# Mutating an antibody Fv against an archaeal SCP2 domain-containing protein

The target, whose residues carry no prefix: MMGELLEKLQAKAAVFNTRLADDEGFAKMVEGKDRTVAIVVIDGPTLIARLEDNSLTQFGEGDSTDADVVIKATNETILLLLKRELSPVKAYAKGELKVKASFRDLLMMKKFF

The starting Fv, with heavy (H:) and light (L:) chains each numbered sequentially: VH: QVQLQQSGPEVVKPGASVKMSCKASGYTFTSEDMHWVRQKPGQGLDWIGYINPKEGEIDYDEKFKGKATLTSDTSTSTAYMELSSLRSEDTAVYYCAREFIVVTDNQLEDYWGQGTLVTVSS VL: DIVMTQSPDSLAVSLGERVTMNCKSSQSLYDVALDFDFLAWYQQKPGQSPKLLIYWALIRQSGVPDRFSGSGSGTDFTLTISSVQAEDVAVYYCQQVYDKYTFGGGTKLEIK

The two are predicted to dock like this:
């Protein structure tokens, strides 16, 4: 269960970094950014990645305290979001997805999904 | 409690420059972008630009490039906007506003300063 | 540059009436991955700073009465007040936050 989530998150991080390398406009948006991204899995561990040096690190277990971007949901909800089988905004409106982020950080993170 | 306290009103002549301030308190100043918005008398809102106090990134609406200059001073938690070559049509209220943040309990934080009136009068 | 057009410029209604006002963008504000629109609505009462009402086109800000609702997607958006109250006298602005932060021209609401 958690192995599938982590595997999909690492795959998404790799795609994000590929798009960052291939898209000059996106690279400019990310340039010089230092961000901590936390995936708080309600029924599992908290997973952390960092955006630094124009790349997103792999996700690993960590602490969400002071993370810049926080996504909080159950393992199943996050999996459905990553598979694009669940609308992020509808999950947010129903309280199944909790988010901490600025609007500008959300624009940057749209390339992750 | 987040507060954005803006500097007082300015009355200036055409051709002058003015520099106004927006002092932030109640949050970590470097954590979020600061936006500036113009509102001419009886008119709507015009987004001017933003500055990121941590990384120094700045962006402007095209019509304000060369007119507005955004800076910040992290030691005083203060954002600044300078307007140059002022004309009578630059008479307006100028707001600072912090970047919008969705918080983890699905609320959004929306904070604006009280506005600075700039009057350009011959 | 994204152009935001609001209509009507103004309207006057009786207390308790249902009000709709429109906002149109020159290009789509919809993001397929996040499944929302980068569109916000603001209320500005006389002599006050603007106040956020609706974000992501649809989500009501905390503390905003449930008579306010947002709808639409892509390029066409609507703010609805189901039963207008006296304290709703204000100018209402839409804002796109997809590319930069452009405001619409506003819709002034008055009570007749």
């Amino acid at each position: 269960m958690m192995g599938e989530l982590l595997e999909k998150l690492q795959a998404k991080a790799a795609v994000f970094n590929t798009r960052l390398a291939d898209d000059e406009g996106f690279a400019k948006m990310v340039e010089g950014k230092d961000r901590t991204v936390a995936i708080v899995v309600i029924d599992g561990p908290t997973l952390i990645a960092r955006l630094e040096d124009n790349s997103l690190t792999q996700f690993g277990e960590g602490d969400s305290t002071d993370a810049d971007v926080v996504i909080k949901a159950t393992n199943e909800t996050i999996l459905l979001l990553l598979k694009r089988e669940l609308s992020p905004v509808k999950a947010y409106a129903k309280g199944e997805l909790k988010v901490k982020a600025s609007f500008r950080d959300l624009l940057m993170m749209k390339k992750f999904f | 409690q987040v507060q954005l306290q803006q500097s007082g009103p300015e009355v200036v002549k055409p051709g002058a420059s003015v520099k106004m301030s927006c002092k932030a308190s109640g949050y970590t100043f470097t954590s979020e972008d600061m936006h500036w918005v113009r509102q001419k008398p009886g008119q709507g809102l015009d987004w001017i630009g933003y500055i990121n106090p941590k990384e120094g990134e700045i962006d402007y609406d095209e019509k304000f490039k060369g007119k507005a200059t955004l800076t910040s001073d992290t030691s005083t938690s203060t954002a600044y906007m300078e307007l140059s070559s002022l004309r009578s049509e630059d008479t307006a209220v100028y707001y600072c506003a912090r970047e919008f943040i969705v918080v983890t309990d699905n609320q959004l934080e929306d904070y604006w300063g009280q506005g600075t009136l700039v009057t350009v009068s011959s | 540059d994204i152009v935001m057009t609001q209509s009507p410029d103004s309207l006057a209604v009786s207390l308790g009436e249902r009000v709709t006002m429109n906002c149109k963008s020159s290009q789509s504000l919809y993001d397929v991955a996040l499944d929302f629109d980068f569109l916000a609505w603001y209320q500005q009462k006389p002599g006050q700073s603007p106040k956020l009402l609706i974000y992501w086109a649809l989500i009501r800000q905390s503390g905003v009465p449930d008579r306010f609702s947002g709808s639409g997607s892509g390029t066409d958006f609507t703010l609805t007040i189901s039963s207008v109250q006296a304290e709703d006298v204000a100018v209402y602005y839409c804002q796109q936050v997809y590319d930069k932060y452009t405001f619409g021209g506003g819709t002034k609401l008055e009570i007749k």

All structures and binding outcomes here are computed predictions, with no measurements behind them.

## L:Phe38Met

Does predicted binding survive L:Phe38Met intact?

Yes, intact. In CDR-L1, the phenylalanine rests against the target's helical Leu106 and Leu107, while methionine reaches Phe103 and Leu107. A flexible hydrophobic chain seems an adequate substitute for the ring. The starting design remains the parent, the best so far.

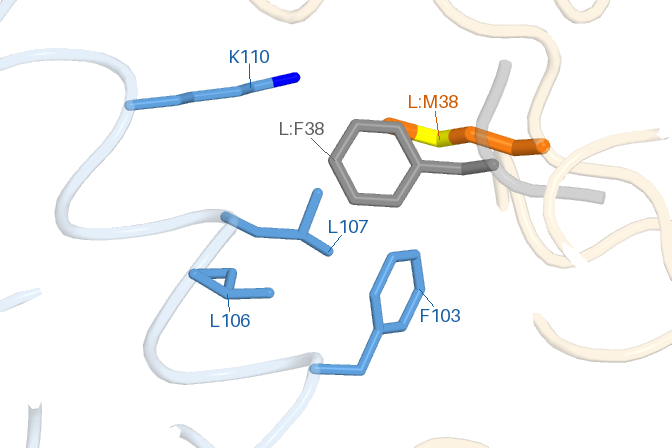
L:Phe38Met with target Phe103, Leu106, Leu107 and Lys110, showing the old side chain in gray, the new in orange and the target in blue. Throughout, dashed lines are the polar contacts of just the one model drawn; some don't hold up in repeat predictions, and the text doesn't count them.

## L:Tyr98Val

Does L:Tyr98Val weaken the modelled interaction with the target?

No, it is essentially unaffected. This CDR-L3 tyrosine only grazes Leu107 and Lys110, and valine makes no lasting contact, so there is probably little to lose. The parent stays.

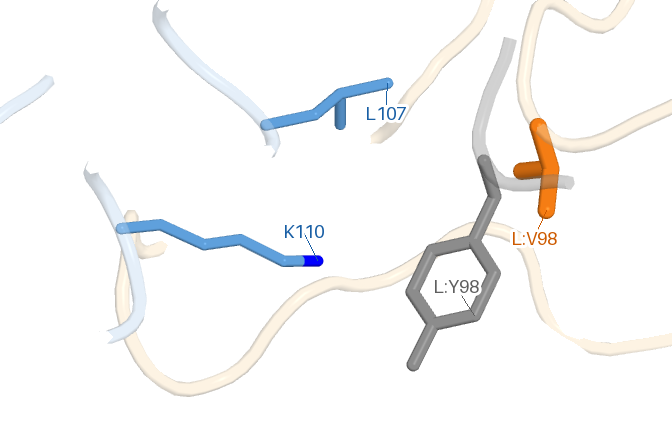
L:Tyr98Val with target Leu107 and Lys110.

## H:Asn106Gln

Could H:Asn106Gln give the binder a tighter predicted hold?

No, the hold stays similar. Neither amide at this CDR-H3 position engages the target consistently in these models, so the extra methylene has no evident use. The mutation is set aside.

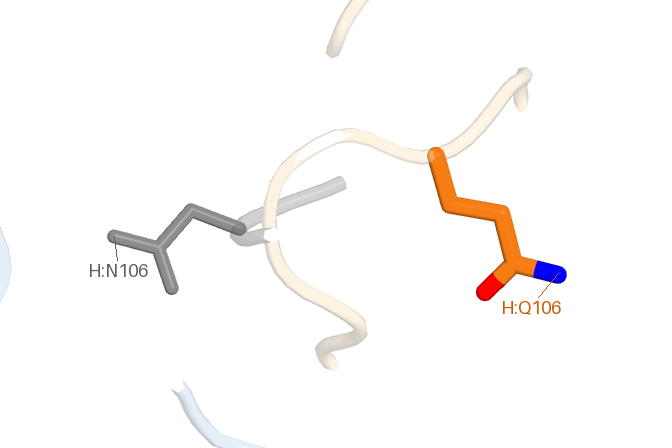
H:Asn106Gln, with the old binder laid onto the new pose and no target residue close enough to draw.

## L:Tyr101Phe

Is binding expected to survive L:Tyr101Phe intact?

Yes, it is about the same. Without its hydroxyl, this CDR-L3 ring goes from brushing Arg104 to lying against it. Elsewhere, H:Glu55 loses its salt bridge to Arg35, which may offset any benefit. The parent is unchanged.

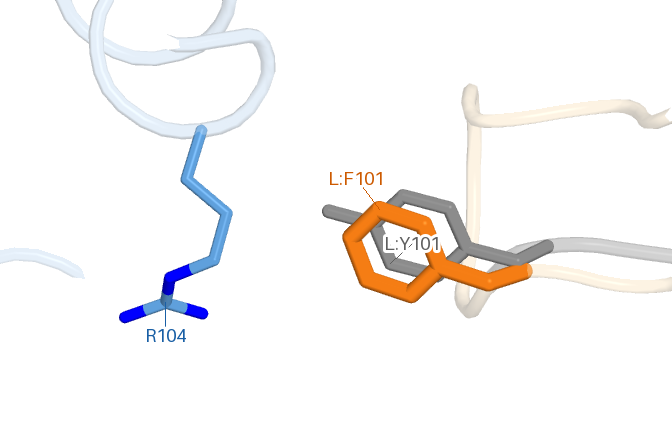
L:Tyr101Phe with target Arg104.

## H:Phe100Ile

Does H:Phe100Ile weaken the predicted interaction?

No, the interaction tightens. Both residues at this CDR-H3 position nestle against Phe103 and share a main-chain hydrogen bond with it, so the contacts do not explain the gain. Beta-branched isoleucine may suit the extended backbone beside the target's strand. This design becomes the parent.

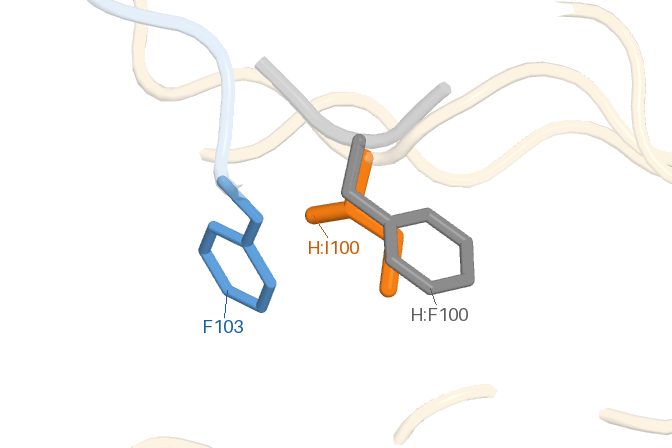
H:Phe100Ile with target Phe103.

## H:Asn52Asp/H:Asn106Val/L:Ala33Tyr

Could H:Asn52Asp/H:Asn106Val/L:Ala33Tyr tighten the modelled hold?

No, it loosens. H:Asp52 in CDR-H2 adds a salt bridge to Lys33, and L:Tyr33 in CDR-L1 reaches Arg84 as well as Phe113. In the new parent, however, H:Asn106 hydrogen-bonds to the backbones of Tyr92, Leu97 and Val99. Valine has no polar side chain to do this and loses contact. That is a plausible cost, though the trial cannot separate the mutations. None is kept.

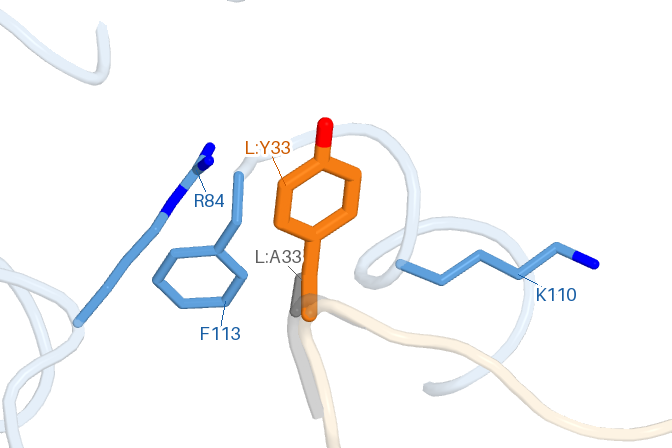
L:Ala33Tyr with target Arg84, Lys110 and Phe113.

## L:Phe38Ile

Does computed binding come through L:Phe38Ile intact?

No, it weakens. Isoleucine touches Leu107 just as the parent's phenylalanine does, so the local contacts offer no explanation. Since methionine is tolerated in the starting design, branching near the backbone may be more troublesome than losing the ring. Phenylalanine stays.

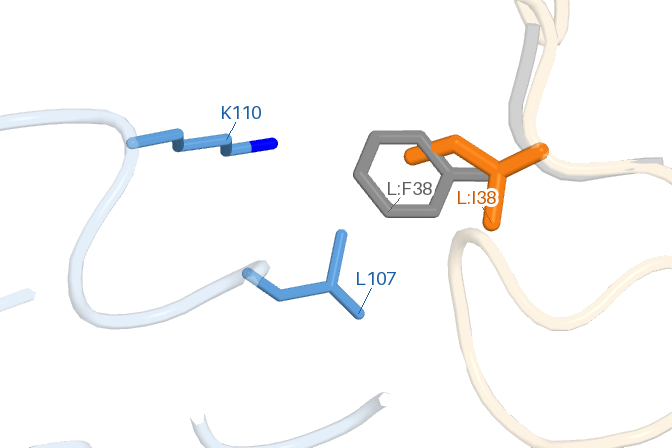
L:Phe38Ile with target Leu107 and Lys110.

## H:Ile101Leu

Is H:Ile101Leu predicted to weaken the interaction?

No, it is essentially unaffected. The CDR-H3 isoleucine skims Ala101 and Ser102 on the target's strand, and leucine sits more closely against Ser102. Rearranging a hydrophobic chain beside a small polar residue apparently offers little, and the parent stands.

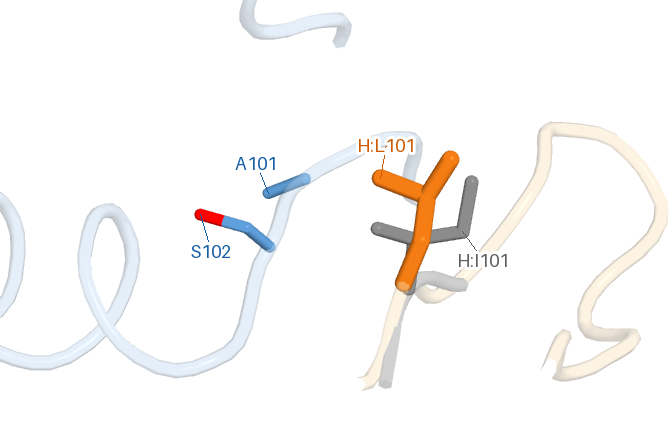
H:Ile101Leu with target Ala101 and Ser102.

## L:Phe38Tyr/L:Tyr55Phe/L:Ile59Arg

Could L:Phe38Tyr/L:Tyr55Phe/L:Ile59Arg give a tighter predicted hold?

No, a far looser one. L:Tyr38 still meets Leu107, but framework residue L:Phe55 lacks the hydroxyl that bonded to Tyr92 and now hardly touches Tyr92 or Phe103. In CDR-L2, L:Arg59 gives up isoleucine's packing against Tyr92 and only grazes Val89 and Ala93. Loss of support around Tyr92 is a likely cause, though no mutation is isolated. All are dropped.

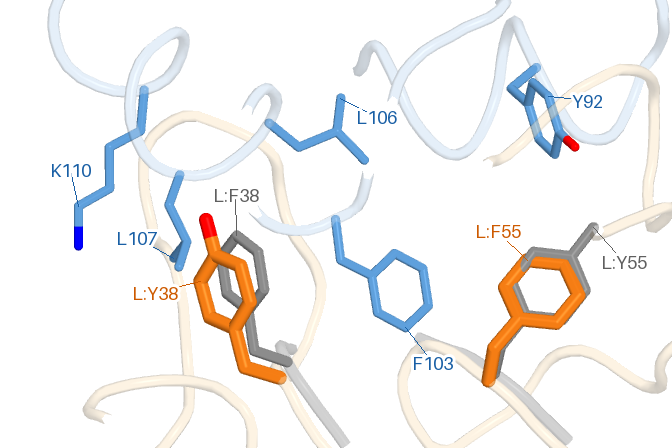
L:Phe38Tyr/L:Tyr55Phe with target Tyr92, Phe103, Leu106, Leu107 and Lys110.

## L:Tyr55Ala

Does modelled binding survive L:Tyr55Ala intact?

No, it weakens. The tyrosine hydrogen-bonds to Tyr92 and presses against both Tyr92 and Phe103, whereas alanine makes only a faint contact with Phe103. This aromatic patch seems to benefit from a large ring with a polar tip, so tyrosine stays.

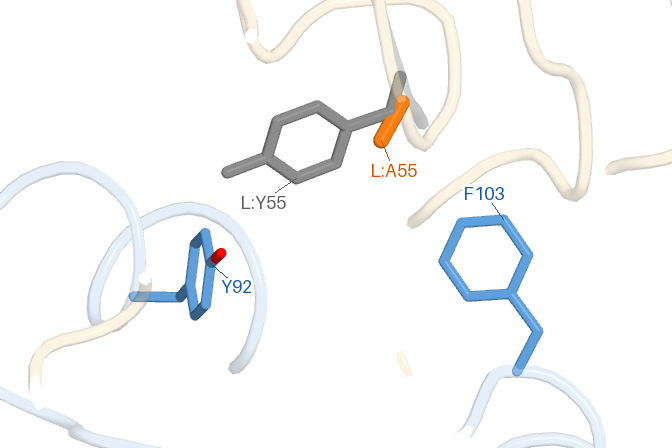
L:Tyr55Ala with target Tyr92 and Phe103.

## H:Tyr50Lys/H:Glu57Gln/H:Glu99Asp

Does H:Tyr50Lys/H:Glu57Gln/H:Glu99Asp weaken the computed interaction?

Yes, it does. In CDR-H2, H:Lys50 replaces a ring lying against Arg104 with a like charge that scarcely touches it. Neutral H:Gln57 trades salt bridges to Lys33 and Arg104 for a hydrogen bond to the Glu31 backbone. H:Asp99 in CDR-H3 keeps its bond to the Arg104 backbone. Together the mutations probably match this basic patch less well, and the parent stays.

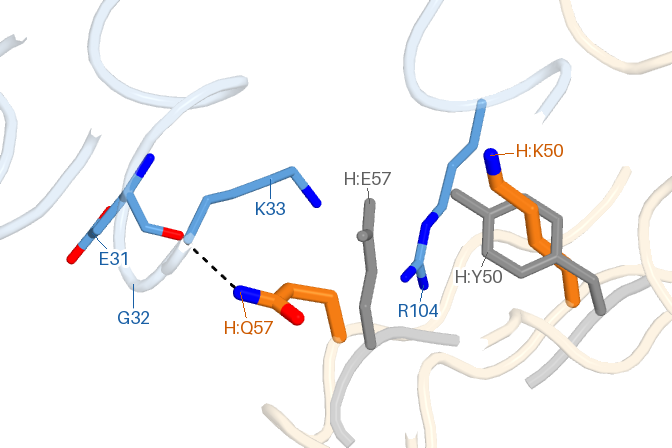
H:Glu57Gln/H:Tyr50Lys with target Glu31, Gly32, Lys33 and Arg104.

## H:Tyr50Asn/H:Asn52Ile/H:Glu99Gly

Could H:Tyr50Asn/H:Asn52Ile/H:Glu99Gly tighten the expected hold?

No, the hold stays similar. Positions H:50 and H:99 both lose touch with Arg104, but H:Ile52 now leans on it where asparagine did not, perhaps compensating. Neither H:Tyr50 nor H:Glu99 looks indispensable, which suggests that the previous trial suffered from the added positive charge or lost salt bridges. The parent is retained.

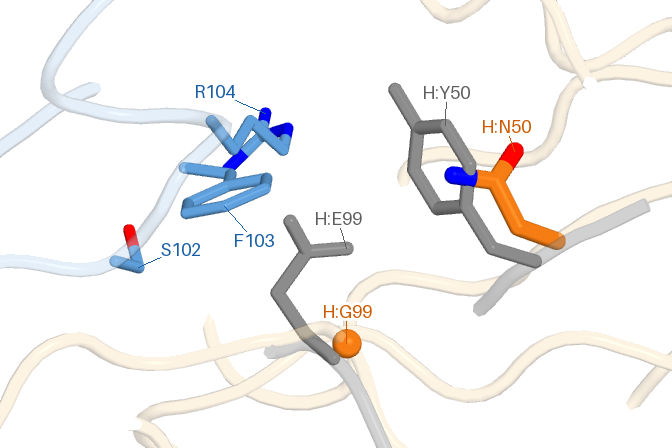
H:Glu99Gly/H:Tyr50Asn with target Ser102, Phe103 and Arg104.

## H:Glu55Asp/L:Leu34Tyr/L:Phe38Leu

Does predicted binding survive H:Glu55Asp/L:Leu34Tyr/L:Phe38Leu intact?

No, it weakens greatly, and the complex cannot be placed reliably. In the parent, H:Glu55 in CDR-H2 forms salt bridges with Lys33 and Arg35, while L:Leu34 and L:Phe38 in CDR-L1 touch Lys110 and Leu107, respectively. A shorter acid might fall short of its partners, but without trustworthy new contacts no single mutation can be blamed. The set is discarded.

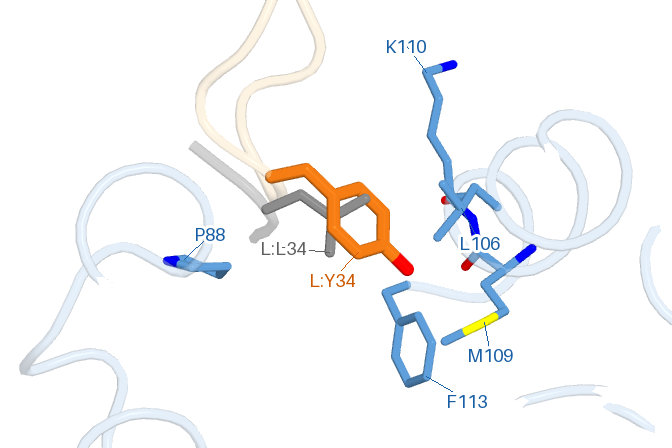
L:Leu34Tyr with target Pro88, Leu106, Met109, Lys110 and Phe113.

## L:Ile59Pro

Does L:Ile59Pro weaken the modelled interaction?

Yes, it does. Isoleucine lies against Tyr92, while proline makes no persistent contact and may also constrain CDR-L2. As arginine loses this packing too, the helix seems to prefer a hydrophobic side chain with some reach. Isoleucine stays.

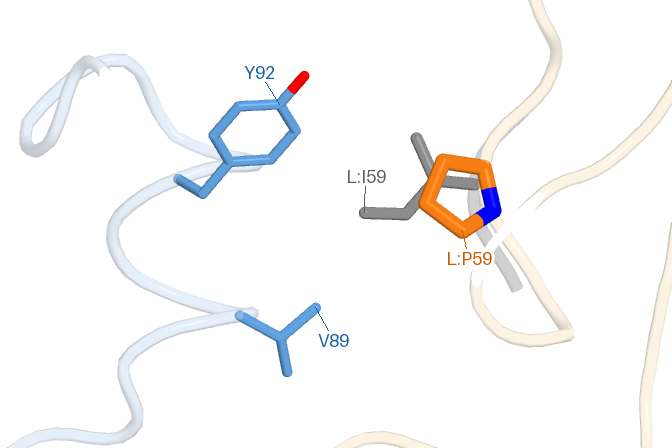
L:Ile59Pro with target Val89 and Tyr92.

## H:Glu57Asp/H:Val102Tyr/H:Val103Trp

Could H:Glu57Asp/H:Val102Tyr/H:Val103Trp give a tighter computed hold?

No, a looser hold. H:Asp57 preserves both salt bridges. In CDR-H3, H:Trp103 turns a glancing contact into packing against Lys100 and a main-chain bond with Val99. H:Tyr102 retains its contacts with Ala101 and Phe103 but loses valine's packing against Tyr92 and Val99. Nearby, H:Ile100 and H:Asn106 each lose a backbone hydrogen bond, suggesting that the added bulk unseats the loop. The parent stands.

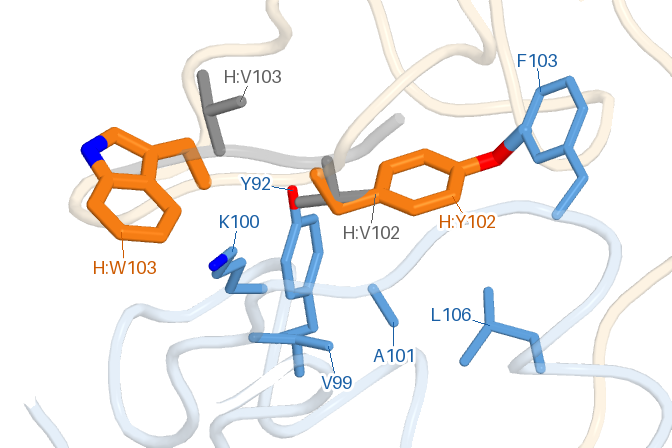
H:Val102Tyr/H:Val103Trp with target Tyr92, Val99, Lys100, Ala101, Phe103 and Leu106.

## H:Ile100His

Is binding predicted to survive H:Ile100His intact?

Yes, intact. Histidine keeps both the packing and the main-chain bond with Phe103. It is not beta-branched, so branching alone is unlikely to explain isoleucine's advantage over phenylalanine. Their smaller size may matter more. Isoleucine is kept.

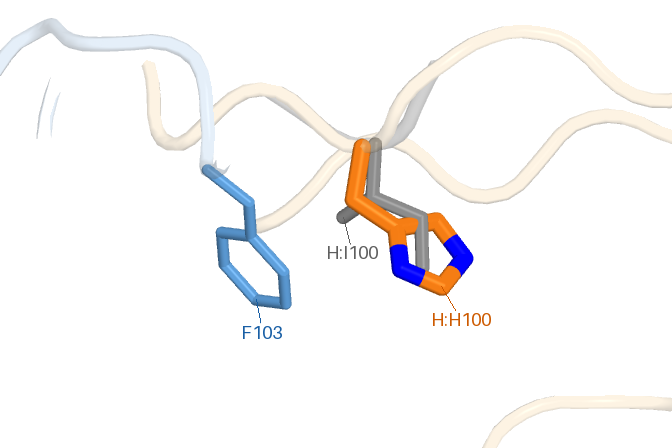
H:Ile100His with target Phe103.

## H:Ile101Glu/H:Val103Thr/L:Leu34Tyr

Does H:Ile101Glu/H:Val103Thr/L:Leu34Tyr weaken the predicted interaction?

No, the interaction tightens greatly. H:Glu101 settles against Ser102, and H:Thr103, like valine, only brushes Val99 and Lys100. Polar groups may suit these lightly engaged positions. Where leucine touched just Lys110, L:Tyr34 packs against Leu106, Lys110 and Phe113, hydrogen-bonds to the Leu106 and Lys110 backbones, and makes a main-chain bond with Val89. L:Tyr98 also gains a hydrogen bond to Lys110.

The new tyrosine is the most visible change, but it also belongs to the much weaker set with H:Glu55Asp/L:Phe38Leu, so credit goes to the combination. All three mutations are carried forward.

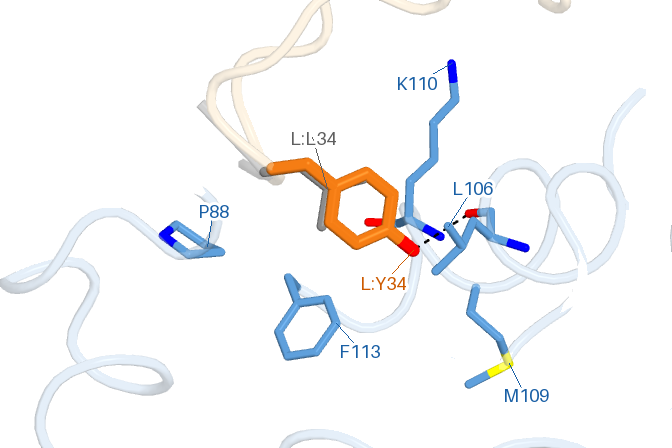
L:Leu34Tyr with target Pro88, Leu106, Met109, Lys110 and Phe113.

## H:Phe100Ile/H:Ile101Glu/H:Val103Thr/L:Leu34Tyr

Which design is best overall?

The one with these four mutations has a confidently modelled interface and is predicted to bind far better than the starting Fv.

Its sequence: VH: QVQLQQSGPEVVKPGASVKMSCKASGYTFTSEDMHWVRQKPGQGLDWIGYINPKEGEIDYDEKFKGKATLTSDTSTSTAYMELSSLRSEDTAVYYCAREIEVTTDNQLEDYWGQGTLVTVSS VL: DIVMTQSPDSLAVSLGERVTMNCKSSQSLYDVAYDFDFLAWYQQKPGQSPKLLIYWALIRQSGVPDRFSGSGSGTDFTLTISSVQAEDVAVYYCQQVYDKYTFGGGTKLEIK

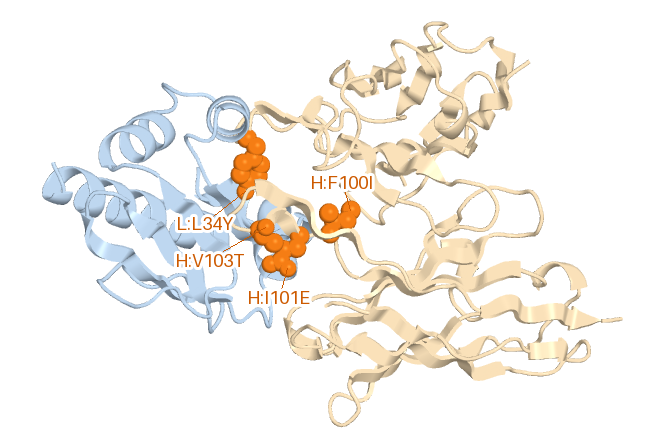
The final complex, with the target in pale blue, the binder in pale orange and side chains that differ from the start as orange spheres.

## What does this target want from a binder?

The predictions favor a CDR-H3 that pairs its backbone with the target from Val99 to Phe103, through H:Ile100, H:Val102 and H:Thr104, with polar H:Asn106 bonding nearby. Isoleucine or histidine suits H:100, compact valine fits H:102, and H:101 and H:103 accept polar residues.

On the helical face, they favor aromatic and hydrophobic partners: L:Tyr55 and L:Trp56 against Tyr92 and Phe103, L:Ile59 near Val89 and Tyr92, and phenylalanine or methionine at L:38 against Leu107. In the best combination, L:Tyr34 adds both packing and hydrogen bonds around Leu106, Lys110 and Phe113.

Around basic Lys33, Arg35 and Arg104, they favor keeping the acids H:Asp33, H:Glu55 and H:Glu57.

They disfavor alanine at L:55, proline at L:59 and isoleucine at L:38. Less certainly, because the mutations come in groups, they also argue against bulky rings at H:102 and H:103, valine at H:106, and making the surface opposite Arg104 more positive.